# Side-chain variants of a nanobody designed against a RelE/StbE toxin

The target was a type II toxin-antitoxin system mRNA interferase toxin of the RelE/StbE family, from unclassified Ignavibacteria.

Target sequence: MLFEIVIPKPVQKQLNKLPDKIKSQILEHVSMLAGEPRPAGSKKLQGYEAWRIRVGNYRIIYEIKEGRLLIILISIAHRKDIYKKL

Starting nanobody, numbered sequentially along the chain: EVQLVESGGGVVQPGGSLRLSCAASGFTFSTNVMYWYRQAAGIERELIASINLDGRTKYVDSVKGRFTISRDNSENTMYLQMNSLRAEDTGLYYCASSVFRDSPTGLTIRPYWGQGTLVTVSS

Co-folded model of the target and the binder:
């Protein structure tokens, strides 16, 4: 089934600070999560109920609520803000 | 306002072919991922194919090599070419897309569905 995706206002603010090209790339990959919540290259963040995908130099952190068919974006982080150890 | 209308379903013999169409309106077609789902009697809808903005496609194993998804952004239309049809392909075929919507609490990407077109493979 297709998931609904929520991009809360704090995450929307993070997106709006990015160059338009990067913002568009991130939104494209985020929208694809609706049909494939755990795409190739995704990782579950150990110790958290959250997942991560990469888009260019950015990591998109999100939660999957399977029973509600809902994905909630948590944050967008540049690779310099490190989650690599998971 | 968002509308997805499937067409091209029908009755066909095993081994036959059908081409389904999905006409889209009320959103920017070229910037959205498009999907085909099917539903056999008594079973939940299953994703069978998707096509992204740049034309890259994905298929479930049961249809790979037999079905081809495509899109024509100038006509706001997605297609599913179904070849070598089998009895287990019988079902209601839906097109779907996830569309950006503003909300009071932020931005959402919400799924929209067509009404479905029936494909019957029988001998």
């Amino acid at each position: 089934m297709l998931f609904e995706i929520v991009i809360p206002k704090p995450v929307q603010k993070q997106l709006n600070k990015l160059p338009d090209k990067i913002k568009s790339q991130i939104l494209e990959h985020v929208s694809m999560l609706a049909g494939e919540p755990r795409p190739a290259g995704s990782k579950k963040l150990q110790g958290y109920e959250a997942w991560r995908i990469r888009v260019g130099n950015y990591r998109i952190i999100y939660e999957i609520k399977e029973g509600r068919l809902l994905i909630i974006l948590i944050s967008i982080a540049h690779r310099k803000d490190i989650y690599k150890k998971l | 306002e968002v509308q997805l209308v499937e067409s091209g379903g029908g009755v066909v013999q095993p081994g036959g072919s059908l081409r389904l169409s999905c006409a889209a309106s009320g959103f920017t077609f070229s910037t959205n991922v498009m999907y085909w789902y099917r539903q056999a009697a008594g079973i939940e809808r299953e994703l069978i194919a998707s096509i992204n903005l740049d034309g890259r496609t994905k298929y479930v194993d049961s249809v790979k090599g037999r079905f081809t998804i495509s899109r024509d952004n100038s006509e706001n239309t997605m297609y599913l070419q179904m070849n070598s049809l089998r009895a287990e392909d019988t079902g209601l075929y839906y097109c779907a897309s996830s569309v950006f919507r503003d909300s009071p609490t932020g931005l959402t990407i919400r799924p929209y569905w067509g009404q479905g077109t029936l494909v019957t493979v029988s001998s």

All structures and effects of sequence changes were computed from a model of the interface, and none was measured.

## 1. Y35E

The swap Y35E, in the binder's CDR1, gave lower predicted affinity than the starting design, which remained the parent. Y35 had rested against target L2, whereas the glutamate found no stable partner. A shorter, charged side chain was probably a poor substitute for an aromatic ring beside this leucine. A like-charge approach between binder D54 and target E28 also disappeared, but any relief did not offset the loss.

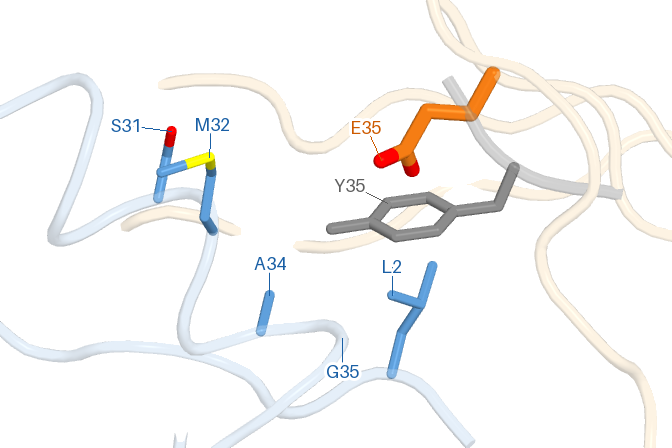
Y35E near target L2, S31 and M32, with the old side chain in gray, the new in orange and target residues in blue. Dashes in these pictures mark polar contacts in a single prediction; only those that persist from model to model count as bonds in the text.

## 2. V33T

V33T left predicted affinity essentially unchanged and was not retained. The CDR1 valine had lain against target M32, while threonine, similar in shape but more polar, made no persistent contact. This suggested that the contact with the methionine contributed little.

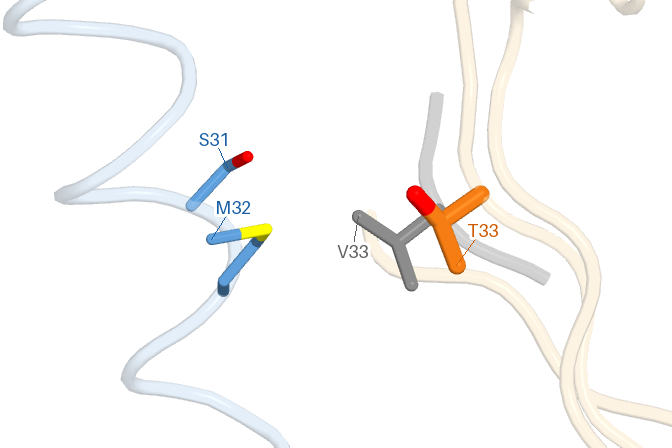
V33T beside target S31 and M32.

## 3. Y35L+P111K

The pair Y35L+P111K was computed to be strongly unfavorable. In the parent, binder Y35 met target L2, and P111 of CDR3 lay across target L2, F3 and E4. The variant could not be placed reliably on the target, so its contacts were unknown. Losing the aromatic ring or replacing a compact proline with a long, charged lysine could each have disturbed this patch.

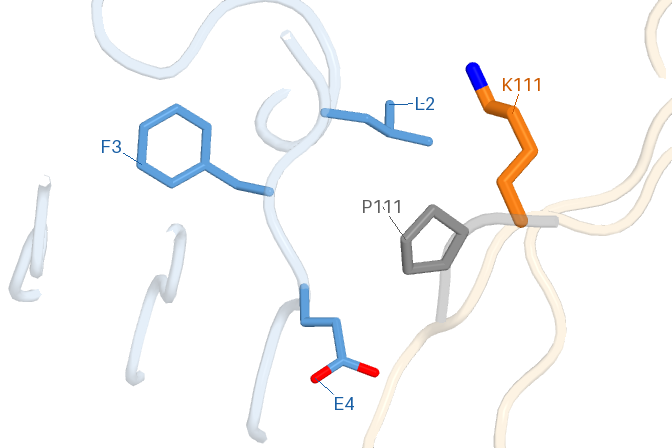
P111K with target L2, F3 and E4.

## 4. Y35E+F100I

Predicted affinity was lower for Y35E+F100I, and the parent was kept. Binder E35 only grazed target L2, while I100 in CDR3 preserved the phenylalanine's contact with target L27. Elsewhere, binder I109 gained a contact with target I7, and binder T108 lost one with target V6. The outcome resembled that of Y35E alone, so the missing tyrosine may have been enough to explain it.

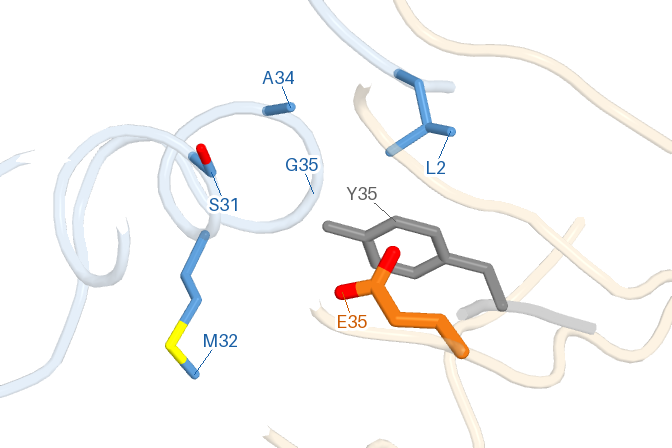
Y35E among target L2, S31, M32, A34 and G35.

## 5. Y35V+S98G

With Y35V+S98G, predicted affinity fell far below that of the parent. Valine did not maintain the tyrosine's contact with target L2, and glycine gave up the faint contacts that S98 of CDR3 had made with target L2 and A34. Shrinking both side chains may have left a gap around the leucine, and glycine may have loosened the loop, but their shares could not be separated.

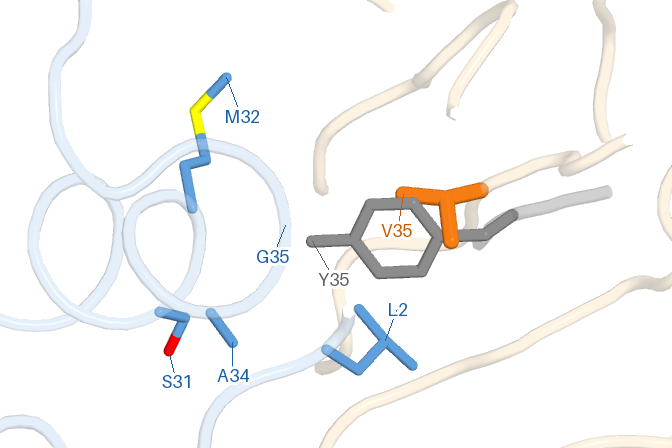
Y35V with target L2, S31, M32, A34 and G35.

## 6. N32S+L53W

N32S+L53W was computed to be favorable and became the parent. Binder position 32, in CDR1, had no lasting contact before or after. In CDR2, L53 had met only target E28, whereas tryptophan spread over L27, E28 and S31 of the target helix. Binder V33 also reached target S31, and binder D54 settled against target E28, hydrogen bonding to it through the main chain. Broader coverage of the helix was a plausible cause, although neither swap was tested alone.

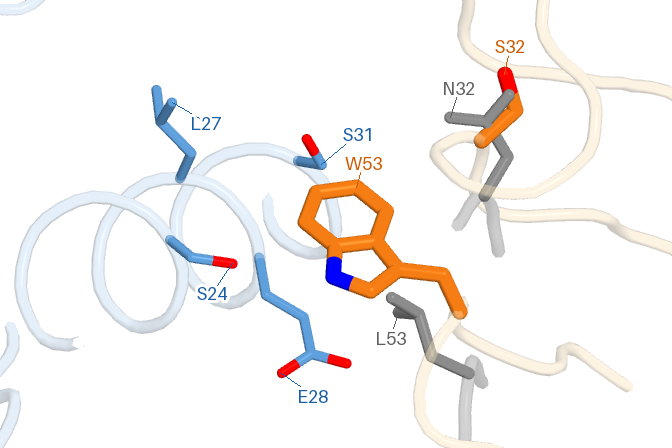
N32S+L53W, shown with target S24, L27, E28 and S31.

## 7. W53F

W53F was computed to be neutral, and tryptophan was retained. Phenylalanine still covered target E28 and S31, though it no longer reached L27. A smaller aromatic ring therefore seemed sufficient, and the extra reach to the leucine dispensable.

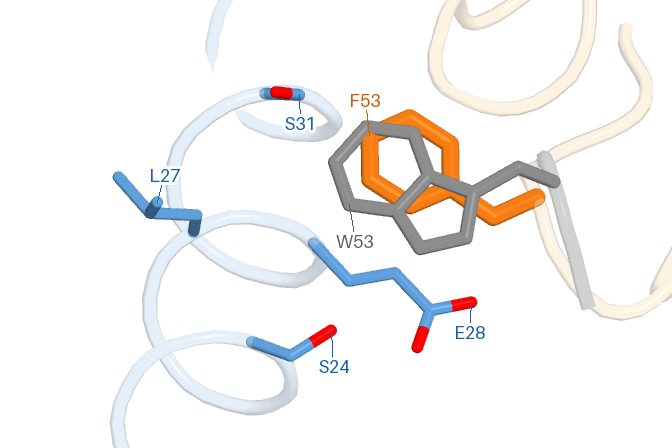
W53F facing target S24, L27, E28 and S31.

## 8. L107D+P111G

The CDR3 variant L107D+P111G had much lower predicted affinity and was set aside. Binder L107 had packed against I7 of a target strand and shared a main-chain hydrogen bond with it, while binder P111 had met target L2 and E4. No dependable model of the new complex emerged. Aspartate would put charge against a nonpolar side chain, and glycine would remove the proline's surface and rigidity, so either or both may have been responsible.

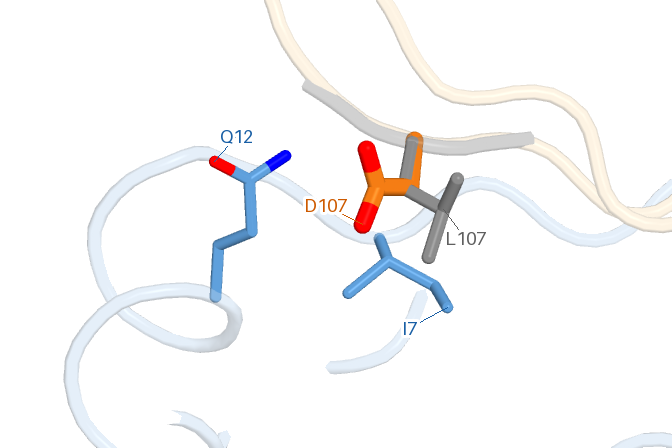
L107D near target I7 and Q12.

## 9. R56Q

Predicted affinity was about the same after R56Q, so the parent stood. The CDR2 arginine had only brushed target E28 and H29, and glutamine held no regular contact. Despite the nearby glutamate, the arginine had formed no salt bridge, which may explain why its charge was expendable.

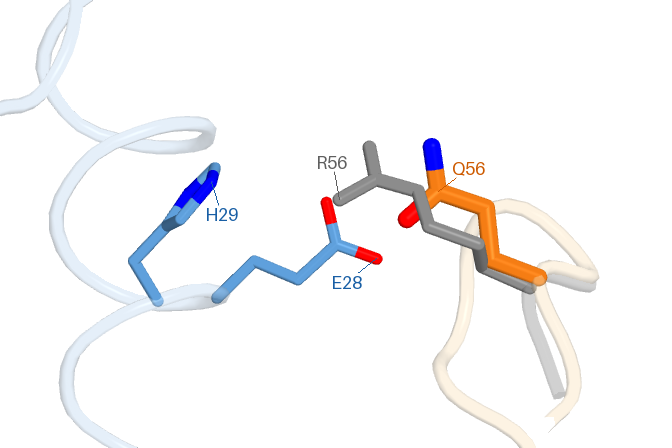
R56Q beside target E28 and H29.

## 10. P111M

P111M was computed to be highly unfavorable. Methionine still touched target L2, but it met A34 in place of E4. Binder Y35 and the framework residue Y37 both lost their contacts with target L2, and binder V33 left target S31, although binder W53 gained target S24. The longer, flexible side chain apparently disrupted the cluster around the leucine. Hydrophobicity alone thus seemed unable to replace the shape and backbone constraint of proline.

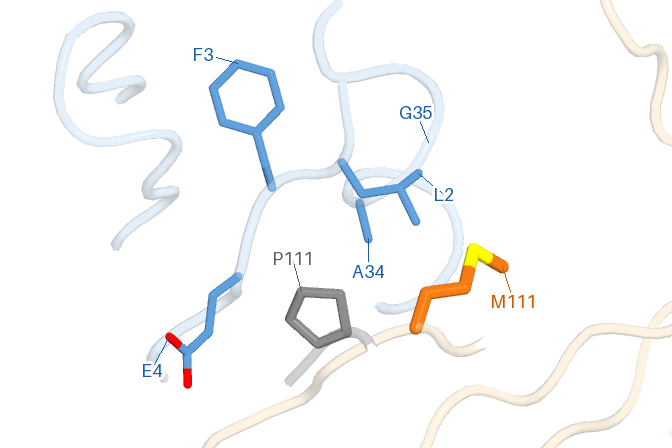
P111M with target L2, F3, E4, A34 and G35.

## 11. D54S

Predicted affinity was higher with D54S, which was carried forward into the new parent. The CDR2 aspartate had pressed against target E28, bringing negative charges close together. Serine kept the main-chain hydrogen bond to that glutamate and added one from its hydroxyl group. The gain most likely came from exchanging a repulsive neighbor for a small, neutral hydrogen-bond donor.

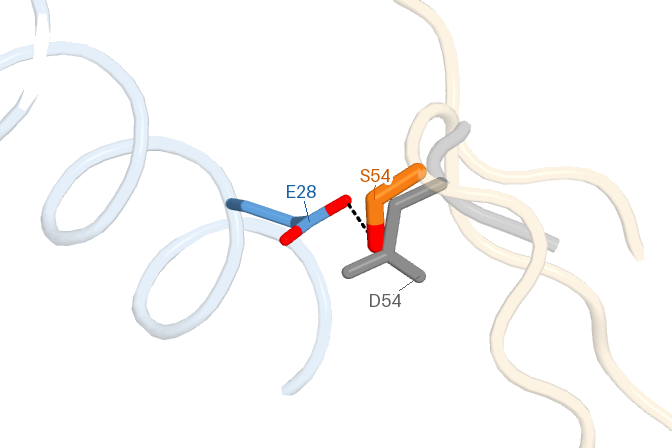
D54S next to target E28.

## 12. G106A

G106A made no appreciable difference to predicted affinity and was not adopted. The CDR3 glycine had skimmed target I7, K9 and Q12, and alanine added equally slight contacts with V6 and P8. The hydrogen bond from the backbone of binder P104 to target K9 was lost. The site appeared to accommodate a methyl group without net benefit.

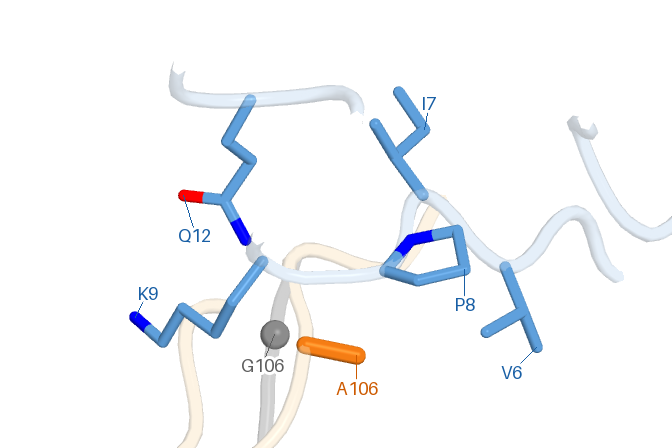
G106A alongside target V6, I7, P8, K9 and Q12.

## 13. W53S

The swap W53S was computed to be unfavorable. Tryptophan had covered target L27, E28 and S31, with its backbone hydrogen bonded to E28, whereas serine kept only a marginal contact with the glutamate. Together with the leucine and phenylalanine results, this pointed to a preference for a broad aromatic face against the helix. The parent kept W53.

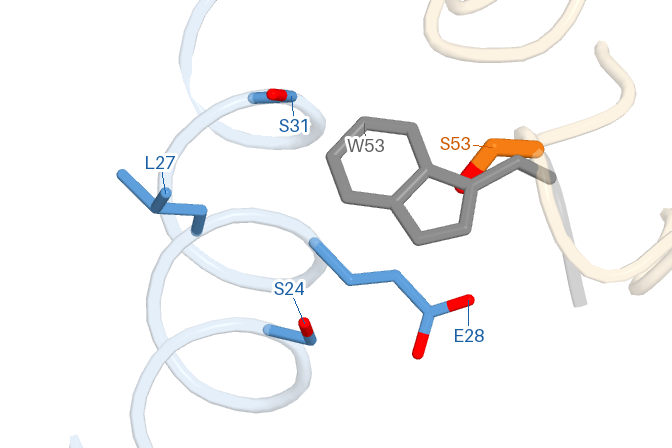
W53S facing target S24, L27, E28 and S31.

## 14. S54D+T105D

S54D+T105D had lower predicted affinity than the parent. Aspartate at binder position 54 removed the side-chain hydrogen bond to target E28 and restored the like-charge approach. In CDR3, T105 had lightly touched target P8 and K9, and D105 formed a main-chain hydrogen bond with K9. Because S54D reversed a swap already tested alone, it probably explained the decline, and any benefit of T105D was too small to compensate.

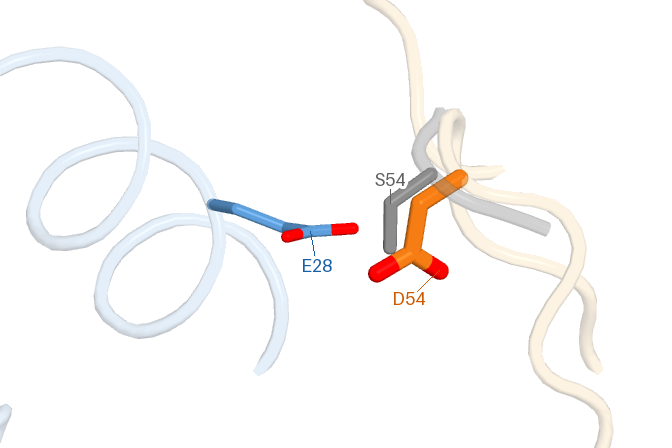
S54D next to target E28.

## 15. S98T

The computed effect of S98T was neutral, and serine was kept. Binder S98 had sat at the edge of contact with target L2, S31 and A34, and threonine stayed just within reach of S31 and A34. Either small hydroxyl-bearing residue seemed to fit, with neither packing firmly.

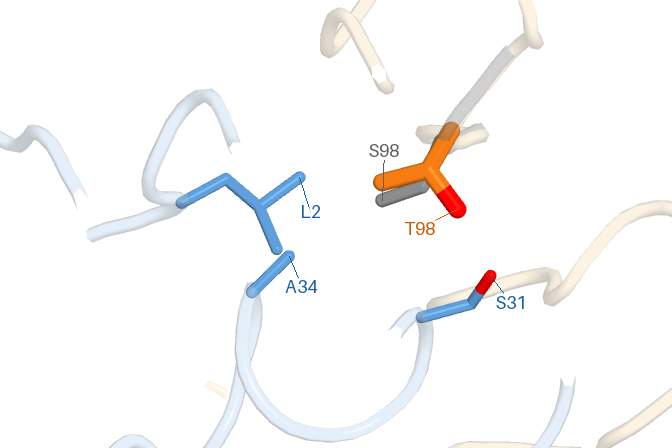
S98T near target L2, S31 and A34.

## 16. Y35P+R56Y

For Y35P+R56Y, predicted affinity was far lower. Binder Y35 had packed against target L2 and hydrogen bonded to the backbone of target S31, and proline did neither. Binder position 56 stayed peripheral, brushing target E28 instead of H29. Binder Y37 also lost target L2, and binder W53 lost target S31 and its hydrogen bond to E28, while new contacts joined binder V33 to target E28 and binder W53 to target S24. The other variants at position 35 made the proline the likelier cause, perhaps partly through backbone distortion, but R56Y could not be excluded.

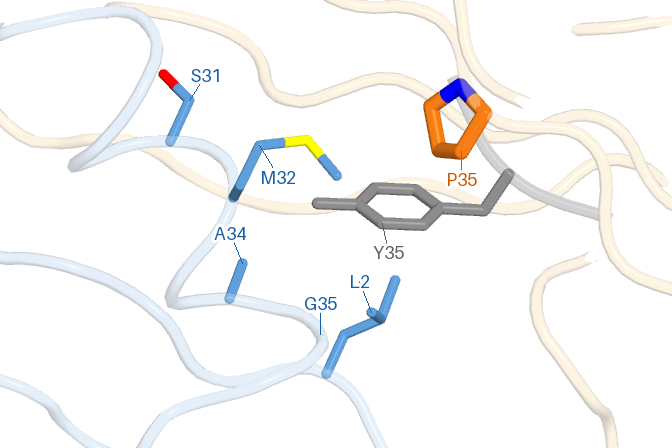
Y35P among target L2, S31, M32, A34 and G35.

## Final design and interface preferences

The best design carried N32S+L53W+D54S, and its predicted affinity was far higher than that of the starting nanobody. Its interface was modelled with confidence.

Final sequence: EVQLVESGGGVVQPGGSLRLSCAASGFTFSTSVMYWYRQAAGIERELIASINWSGRTKYVDSVKGRFTISRDNSENTMYLQMNSLRAEDTGLYYCASSVFRDSPTGLTIRPYWGQGTLVTVSS

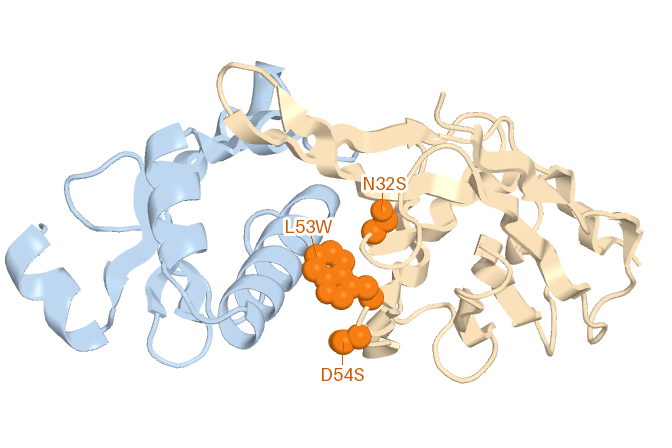
The final complex, with the target in pale blue, the binder in pale orange and the side chains changed by N32S+L53W+D54S as orange spheres.

The predictions favored a closely fitted cluster around target L2, formed by binder Y35, Y37, P111 and W113. Every variant that replaced Y35 or P111 fared worse, and the single swaps supported a tyrosine at the former and a compact proline at the latter. Y37 and W113 were not varied.

Against the target helix, the predictions favored an aromatic residue at binder position 53, either tryptophan or phenylalanine, followed by a neutral hydrogen-bond donor such as serine to pair with target E28. Along the target strand, binder L107 and I109 combined nonpolar packing with main-chain hydrogen bonds to target I7 and I5, respectively, while binder K58 formed a salt bridge with E36 in a target loop. These strand and loop contacts appeared worth preserving, although no single swap tested them.

Binder positions 33, 56, 98 and 106 tolerated modest swaps without predicted gain. The changes to avoid, according to the predictions, were loss of the aromatic ring at 35, a flexible replacement for the proline at 111, a small polar residue at 53, and a negative charge at 54 beside target E28.